Side-chain substitutions in an antibody Fv against ribosome-binding factor A

The target is ribosome-binding factor A from Nevskiaceae.

Target sequence: MKEFPRKLRINTQLQRELSELIVSHLTDPRLEGVSITTVDVAGDLRNATIRVSSLGSDAELAQAVTALHGAVPLLRKALGARLRMRYTPQLHFRADTQIRQADRLTQLIRDAVQSDKKHSPDPDAEPDQD

Starting Fv, numbered sequentially along each chain: VH: EVQLVESGGGLVQPKGSLKLSCAASGFNFSGYDMNWVRQAPGKGLEWVARINDKVMDYVTYYADSVKDRFTISRDDSQSMLYLQMNNLKTEDTAMYYCVRRLFGYWGQGTSVTVSS VL: DIQMTQSPASLSASVGETVTITCRASGNISSKLAWFQQKQGKSPQLLVYNANQLFDGVPSRFSGSGSGTQYSLKINSLQPEDFGSYYCQHASKNSFTFGGGTKLEIK

In silico complex, binder last:
């Protein structure tokens, strides 16, 4: 049974495709420095939550999320040509705040200390054709 | 699987013309931006041109070194990418690669030699 | 236009060593940077995109890091198949720039 690997593959594919499309298809200056931190597609594959961060202020990040919401129709159209899914999921962009970024850096430092003693590889994920 | 196969390279004299082709398969060609990247013998990689997908109305972009001499085009119905090269110079001598999706998939390249 | 300065231009190392290749941009590129490997006689292969995202099938001994104008590719515990040339690349909507390359040779 590969239901969990399929969701993980779709999340990974969406993150790659959206990261590329933001660079290649969007010109809004509010998107400067924006990167996707997580993608979580719903179990029915009809909705995806995309969390984004930037090096700017929380106010600048909020403006970037607004710009991304305005770009959803364009992004979904471009995704539809790239994905082999029956439905192109609706895109819900959310800010990944500075506090979460600080907590993530702290956790990466703790994980690096732990990995000096014991290391586990990340789970593999690869795109799957829908 | 994604495949990109370039053709049309060869030996040409300065100020001559050559048209390169790239046959694409294994993906929905019309959904992706396409690029040409070149590599002179023993040198690094140099981006040449890009053409956007159908959603972005096939807008084209060129490196300054080739602007007004080269024309990128595509035929989505045949999954073909083209590079028309005019007024060729010796510095255009290179292996030319067809590239999809932020340089994640590359063809094998086709060799162009511009020599008198 | 953004210029990419890659160093070192060449590097000799033994199997099992750890190496680091660096790339400096002439302006802030906001982690929009990729790393490619090119073996002799072959076309380039993507290793890392968005500065630190490993591409499918790339071994975990490769890692990318950096932000702003300075970026690095680290290769832990070199394997015989890792020798070749490495390029960084920045892409924006209007601009594509490669670093000058690093030739990684077996010592």
């Amino acid at each position: 049974m590969k239901e969990f690997p399929r969701k993980l593959r779709i999340n990974t594919q969406l993150q790659r495709e959206l990261s590329e499309l933001i660079v290649s298809h969007l010109t809004d200056p509010r998107l400067e420095g924006v990167s996707i931190t997580t993608v979580d597609v719903a179990g029915d594959l009809r909705n995806a939550t995309i969390r984004v961060s930037s090096l700017g202020s929380d106010a600048e990040l909020a403006q970037a999320v607004t710009a991304l919401h305005g770009a959803v129709p364009l992004l979904r159209k471009a995704l539809g040509a790239r994905l082999r899914m029956r439905y192109t999921p609706q895109l819900h962009f959310r800010a990944d705040t500075q506090i979460r970024q600080a907590d993530r850096l702290t956790q990466l430092i703790r994980d690096a200390v732990q990995s000096d003693k014991k290391h586990s590889p990340d789970p593999d994920a690869e795109p799957d054709q829908d | 699987e994604v495949q990109l196969v370039e053709s049309g390279g060869g030996l040409v004299q300065p100020k001559g013309s050559l048209k390169l082709s790239c046959a694409a398969s294994g993906f929905n060609f019309s959904g992706y931006d396409m690029n040409w990247v070149r590599q002179a013998p023993g040198k690094g990689l140099e981006w040449v041109a890009r053409i956007n997908d159908k959603v972005m109305d096939y807008v084209t972009y060129y490196a300054d070194s080739v602007k007004d001499r080269f024309t990128i085009s595509r035929d989505d119905s045949q999954s073909m990418l083209y590079l028309q090269m005019n007024n060729l110079k010796t510095e255009d001598t290179a292996m030319y690669y067809c590239v999809r999706r932020l340089f994640g998939y590359w063809g094998q390249g086709t060799s162009v030699t511009v020599s008198s | 236009d953004i210029q990419m300065t890659q160093s070192p231009a060449s590097l000799s190392a033994s199997v099992g060593e750890t190496v680091t290749i660096t790339c400096r941009a002439s302006g802030n590129i906001s982690s929009k940077l990729a790393w490619f490997q090119q073996k002799q006689g072959k076309s380039p292969q993507l290793l890392v995109y968005n500065a630190n995202q490993l591409f499918d099938g790339v071994p975990s001994r490769f890692s990318g890091s950096g932000s702003g104008t300075q970026y690095s590719l680290k290769i832990n515990s070199l394997q015989p198949e890792d020798f070749g040339s490495y390029y960084c690349q920045h892409a924006s909507k209007n601009s594509f720039t490669f670093g000058g390359g690093t030739k990684l040779e077996i010592k």

All structures and binding effects described here are predicted by computation, not measured.

The first mutant carries tryptophan in place of VH Tyr32 and tyrosine in place of VH Leu102. In the parent, here the starting design, Tyr32 in CDR-H1 hydrogen-bonds to the target's Glu17 and packs against its Arg82. Leu102 in CDR-H3 rests on target Glu20 and hydrogen-bonds to it through the backbone. The pair is predicted to be severely damaging and is dropped. The model cannot place this mutant reliably. Both new side chains are larger and may crowd the interface, but their effects cannot be separated.

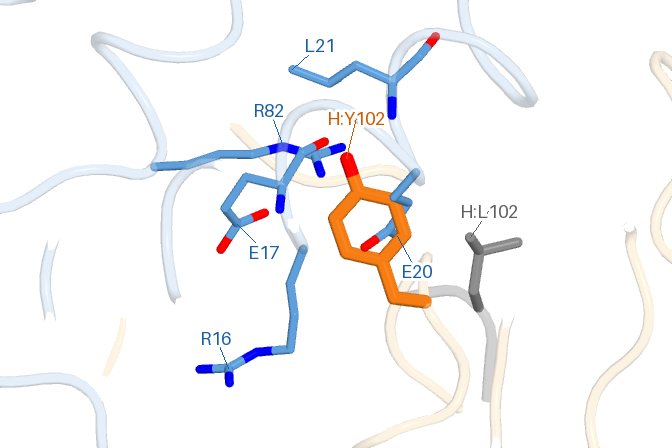
Tyrosine in place of VH Leu102, laid onto the parent's pose, with the old side chain gray, the new one orange and target Arg16, Glu17, Glu20, Leu21 and Arg82 blue. Dashes in these pictures mark polar contacts in a single prediction; only those that persist from model to model count as bonds in the text.

Next, tyrosine goes in place of VL Asp56, a CDR-L2 residue that forms a salt bridge with target Arg16. This mutant underperforms in silico, so the aspartate stays. Its pose is too uncertain to interpret, though a neutral tyrosine could not reproduce the charge pairing.

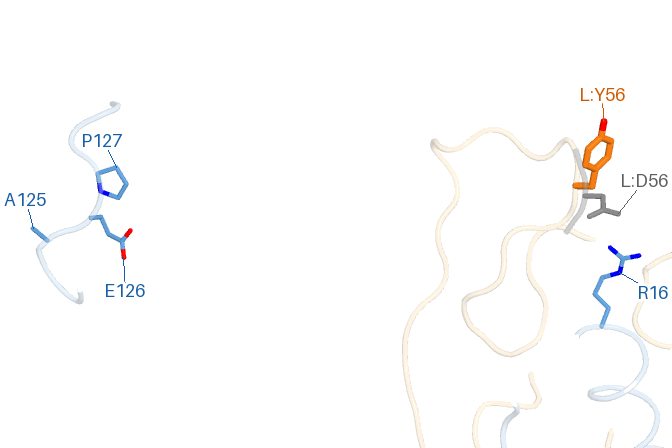
Tyrosine in place of VL Asp56, with target Arg16, Ala125, Glu126 and Pro127.

Valine in place of VH Tyr32 changes only the residue that touches target Glu17 and Arg82. By the model, the mutant is far less likely to bind, and it is discarded. Again no dependable pose emerges. Short, branched valine has neither a hydroxyl for the glutamate nor a flat face for the arginine, which may explain the loss.

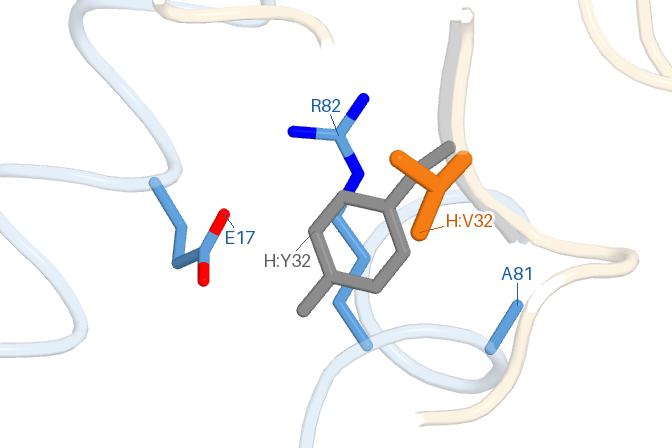
Valine in place of VH Tyr32, laid onto the parent's pose, with target Glu17, Ala81 and Arg82.

In CDR-L2, VL Phe55 packs against target Arg16, and this mutant has aspartate in its place. The substitution is predicted to be advantageous and enters the parent. Asp55 forms a salt bridge with Arg16, suggesting that this arginine is better met by an opposite charge than by a ring. The gain comes despite VH Asp33 now lying near the like charge of target Glu20.

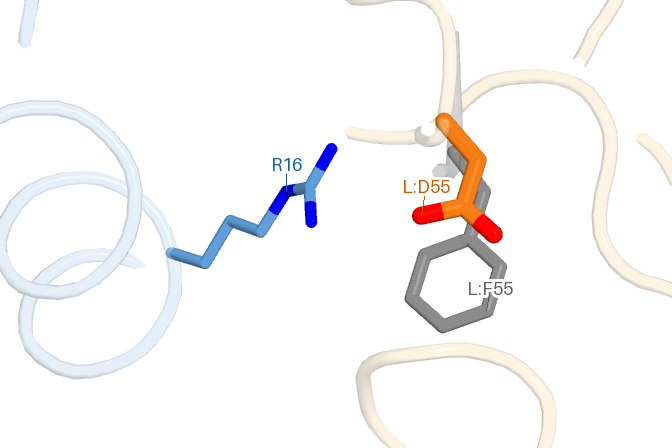
Aspartate in place of VL Phe55, with target Arg16.

Threonine now goes in place of VH Arg101 in CDR-H3. At the start, this arginine formed salt bridges with target Glu17 and Glu20 while sitting close to the positive Arg16; in the current parent it only grazes Glu20 and Val23. The mutant outperforms the parent in silico and replaces it. Thr101 both hydrogen-bonds to Glu20 and packs against it. VH Met56 gains contact with target Leu74, VH Phe103 touches target Ser19, and the close approach of VH Asp33 to Glu20 disappears. A compact hydroxyl-bearing residue probably fits here better than a long, flexible one whose charge is poorly used.

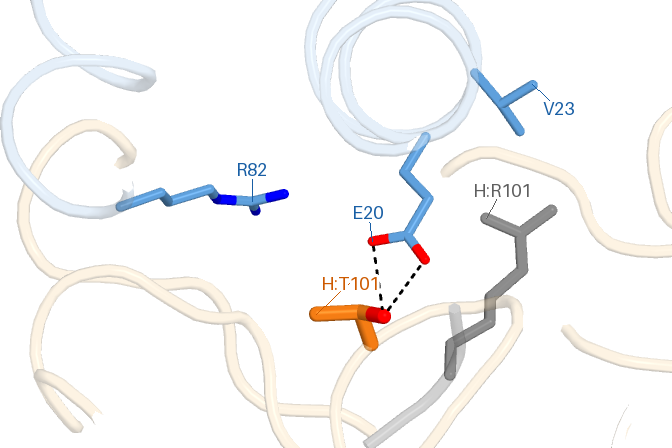
Threonine in place of VH Arg101, with target Glu20, Val23 and Arg82.

VH Met56, in CDR-H2, lies against target His25 and Leu74. Phenylalanine in its place is expected to help, and it is carried forward. The ring keeps those contacts and also reaches target Leu21 and Ala78, while the hydrogen bond to His25 passes from VH Asp53 to VH Asp33. A broad, rigid side chain likely covers this mostly hydrophobic patch more fully than methionine does.

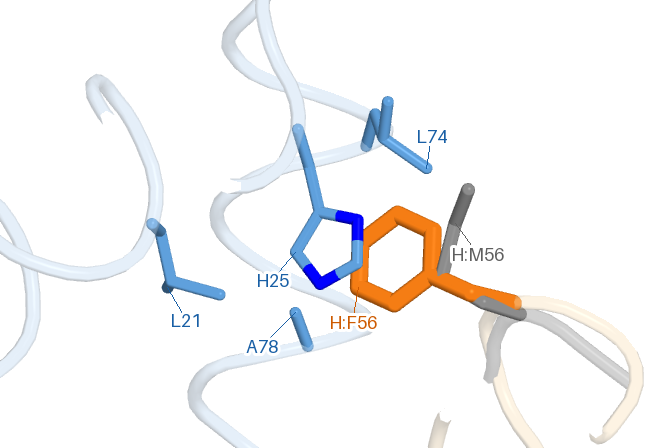
Phenylalanine in place of VH Met56, with the old binder laid onto the new pose, beside target Leu21, His25, Leu74 and Ala78.

The next mutant has aspartate in place of VH Tyr32, which now packs on both Glu17 and Arg82 of the target and still hydrogen-bonds to Glu17. The change is predicted to be very harmful, and tyrosine remains. Asp32 forms a salt bridge with Arg82, as does the neighboring VH Asp33, but they lie near the like charges of target Glu17 and Glu20, respectively. The salt bridges apparently cannot offset this repulsion and the loss of the ring. A charge has to suit all of its neighbors.

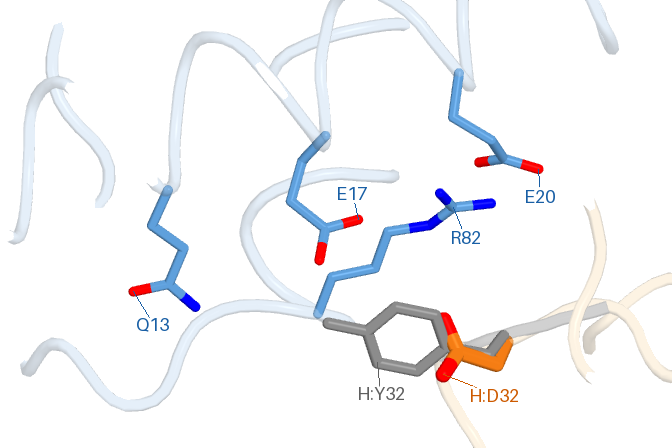
Aspartate in place of VH Tyr32, with target Gln13, Glu17, Glu20 and Arg82.

Threonine in place of VH Asp33 alters the CDR-H1 residue that hydrogen-bonds to target His25. It is predicted to be tolerated without a clear gain, so the parent is unchanged. Thr33 makes the same bond, which suggests that a negative charge is not needed for it.

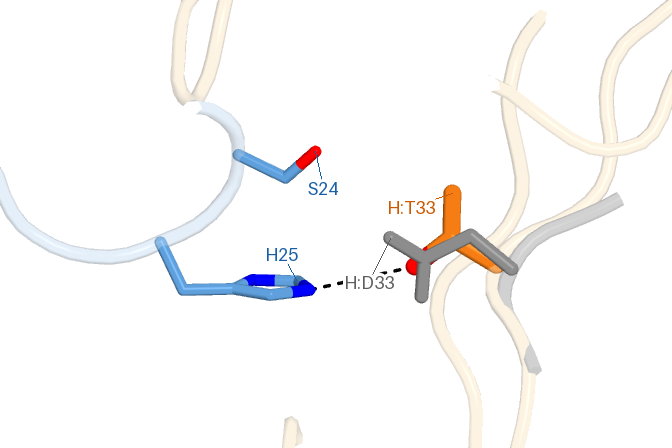
Threonine in place of VH Asp33, with target Ser24 and His25.

Glutamate in place of VH Tyr32 puts a longer acid where the ring meets target Glu17 and Arg82. This mutant underperforms badly in silico and is set aside. Glu32 sits near the like charge of Glu17 without pairing with Arg82; VH Asp33 pairs with that arginine but again approaches target Glu20. Packing is also lost between VH Leu102 and target Val23, and between VL Ser30 and target Glu32. Taken together, the variants at VH position 32 suggest that the site depends on tyrosine's combination of ring and hydroxyl.

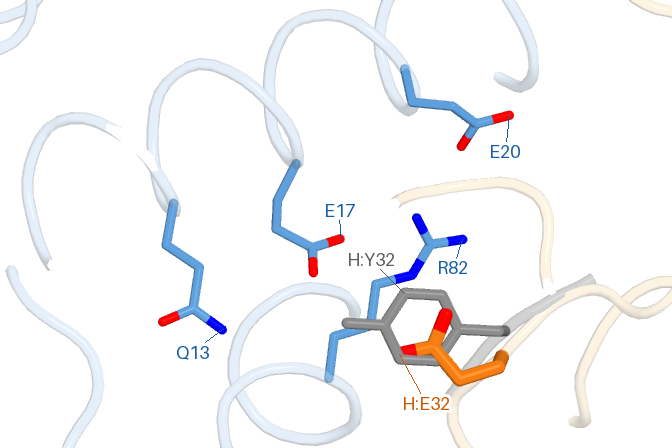
Glutamate in place of VH Tyr32, with target Gln13, Glu17, Glu20 and Arg82.

VH Phe103, in CDR-H3, has no consistent contact with the target in the current parent. With histidine in its place, the mutant is about as likely to bind, by the model, and is not adopted. His103 packs against target Glu20, and VH Thr101 gains a hydrogen bond to that residue, yet these contacts bring no evident benefit.

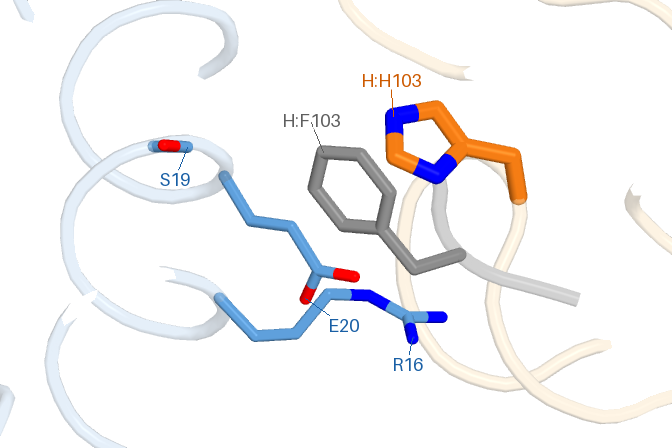
Histidine in place of VH Phe103, with target Arg16, Ser19 and Glu20.

Leucine then goes in place of VH Phe56, whose ring touches target Leu21, His25, Leu74 and Ala78. The substitution is expected to hurt, and the parent keeps phenylalanine. Leu56 packs only against His25, whose hydrogen bond shifts back from VH Asp33 to VH Asp53. Hydrophobicity alone seems insufficient, since the smaller side chain leaves much of the patch uncovered.

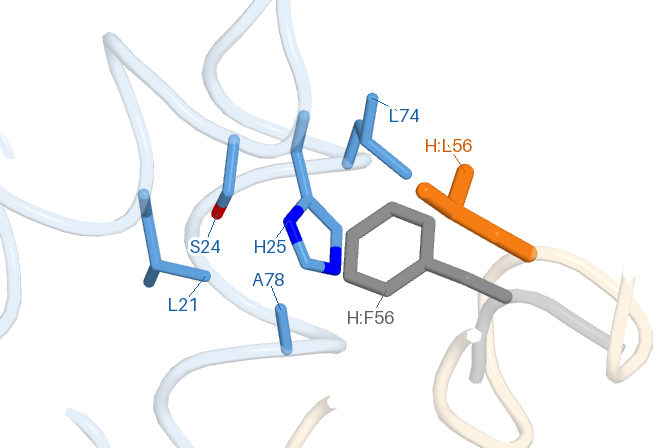
Leucine in place of VH Phe56, with target Leu21, Ser24, His25, Leu74 and Ala78.

In CDR-L2, VL Gln53 hydrogen-bonds to target Gln15. Methionine in its place is predicted to be harmless but no improvement, so glutamine stays. Met53 only brushes target Gln15 and Ile36, while VL Asn50 gains a hydrogen bond to target Ser19. Either the original bond contributes little or the new one compensates.

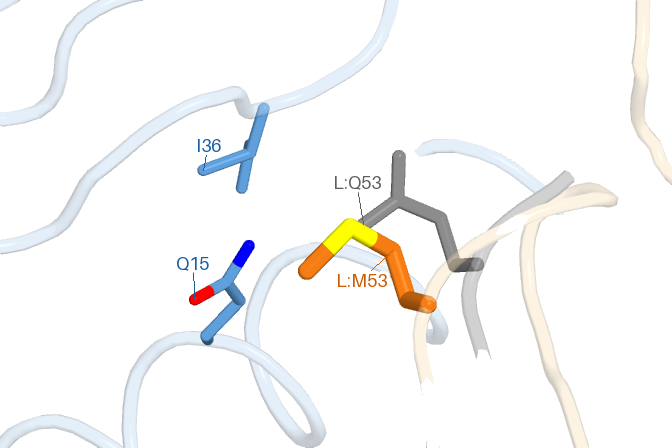
Methionine in place of VL Gln53, with target Gln15 and Ile36.

Tyrosine in place of VH Phe103 adds a hydroxyl to a ring that lacks a lasting target contact. The mutant performs much like the parent in silico and is not kept. Tyr103 packs on target Glu20 as VH Leu102 loses that contact, so one may simply stand in for the other. New polar contacts appear with target Arg82 and Arg84, including a salt bridge from VH Asp53 to Arg82, without changing the outcome.

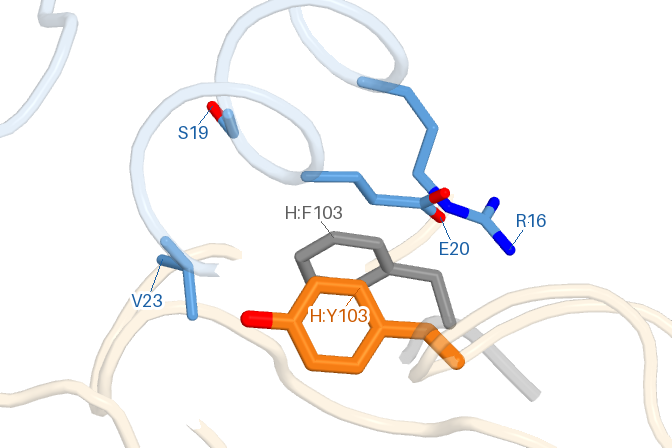
Tyrosine in place of VH Phe103, with target Arg16, Ser19, Glu20 and Val23.

Another mutant combines lysine in place of VH Asn28 with glycine in place of VH Phe103. Asn28, in CDR-H1, hydrogen-bonds to the backbone of target Ala81, whereas Phe103 has no regular partner on the target. Together they are predicted to be helpful, and both pass into the parent. Lys28 hydrogen-bonds to the backbone of target Gly80 and Leu83 and packs along Ala81, Arg82 and Arg84. Gly103 makes no steady contact, while VH Thr101 gains a hydrogen bond to target Glu20. A lysine amine suits the free carbonyls at the end of a helix, and glycine may let CDR-H3 settle differently. Neither substitution is tried alone, so the credit belongs to the pair.

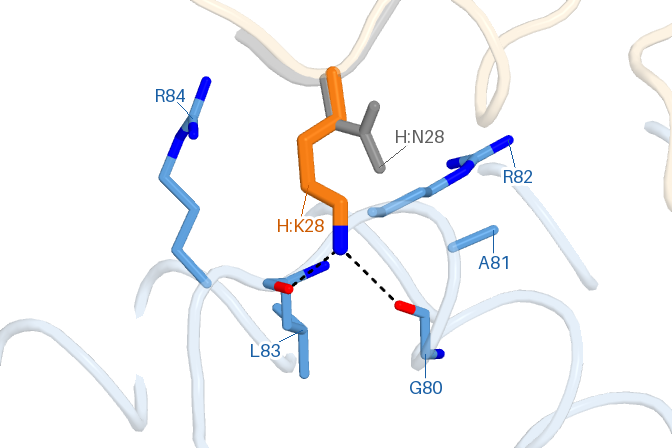
Lysine in place of VH Asn28, with target Gly80, Ala81, Arg82, Leu83 and Arg84.

Tyrosine in place of VH Phe56 adds a hydroxyl to the ring lying on target Leu21, His25, Leu74 and Ala78. By the model, this mutant is much less likely to bind, and it is rejected. Tyr56 hydrogen-bonds to the backbone of His25 and still packs on His25 and Leu74, but it loses Leu21 and Ala78. Hydrogen bonds from VH Arg50 to the target's Ser24 backbone and from VH Thr101 to target Glu20 also disappear. Accommodating the hydroxyl probably pulls the ring off the hydrophobic patch and disturbs the surrounding fit.

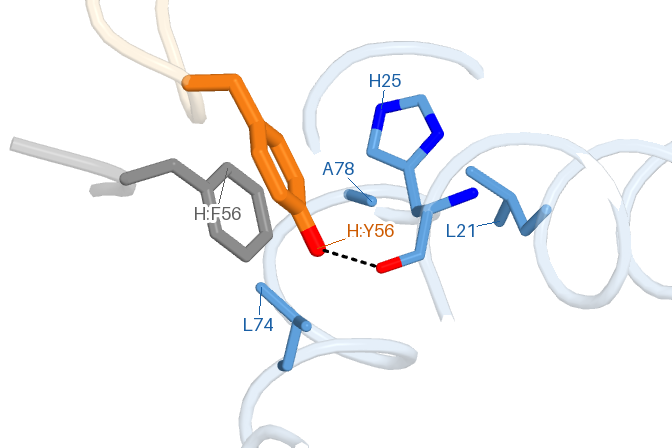
Tyrosine in place of VH Phe56, with target Leu21, His25, Leu74 and Ala78.

Asparagine in place of VH Asp33 removes the charge from the residue that hydrogen-bonds to target His25. It is expected neither to help nor to hurt, and aspartate is retained. Asn33 bonds to target Glu20 instead, while VH Thr101 trades its own bond to Glu20 for packing. Position 33 appears to accept several small polar residues.

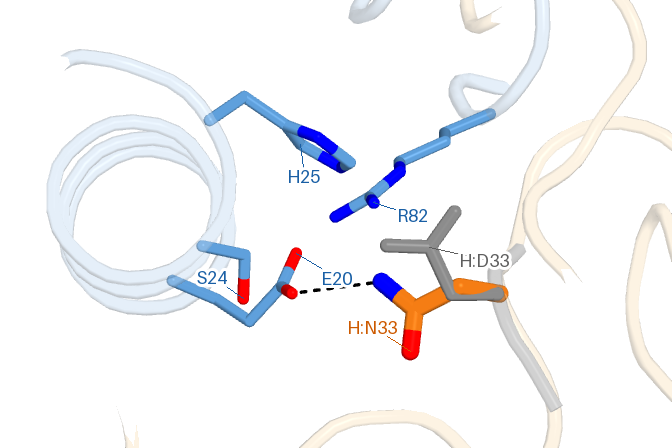
Asparagine in place of VH Asp33, with target Glu20, Ser24, His25 and Arg82.

The best design overall carries Lys28, Phe56, Thr101 and Gly103 in VH and Asp55 in VL. It far outperforms the starting design in silico, and its interface is modelled with confidence.

Final Fv: VH: EVQLVESGGGLVQPKGSLKLSCAASGFKFSGYDMNWVRQAPGKGLEWVARINDKVFDYVTYYADSVKDRFTISRDDSQSMLYLQMNNLKTEDTAMYYCVRTLGGYWGQGTSVTVSS VL: DIQMTQSPASLSASVGETVTITCRASGNISSKLAWFQQKQGKSPQLLVYNANQLDDGVPSRFSGSGSGTQYSLKINSLQPEDFGSYYCQHASKNSFTFGGGTKLEIK

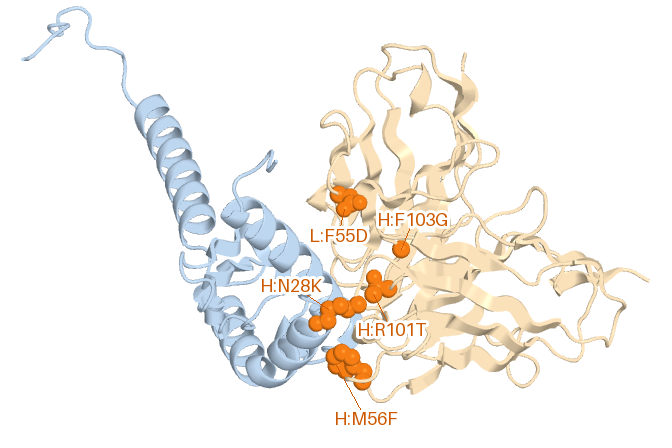
The whole final complex, with the target pale blue, the binder pale orange and the side chains that differ from the start as orange spheres.

The predictions favor an interface built around aromatic residues in VH. Tyr32 supplies a hydroxyl for target Glu17 and a ring for Arg82, and Phe56, beside Val55, covers the patch formed by target Leu21, His25, Leu74 and Ala78. At target Glu20, they favor a small hydrogen-bond donor at VH 101, with VH Leu102 packing on Glu20 and Val23. Lysine at VH 28 suits the target backbone at Gly80 and Leu83, though its support comes only in combination with VH Gly103. Aspartates are preferred to the aromatic residues tried at VL 55 and 56, although their salt bridges to target Arg16 are absent from the final model, where VL Tyr49 packs on that arginine.

There is more freedom at VH 33, which takes small polar residues, and at VH 103 and VL 53. The predictions argue against shrinking the side chain at VH 32 or making it acidic beside target Glu17, against enlarging VH 32 and 102 together, and against either a smaller hydrophobic residue or a hydroxyl-bearing ring at VH 56.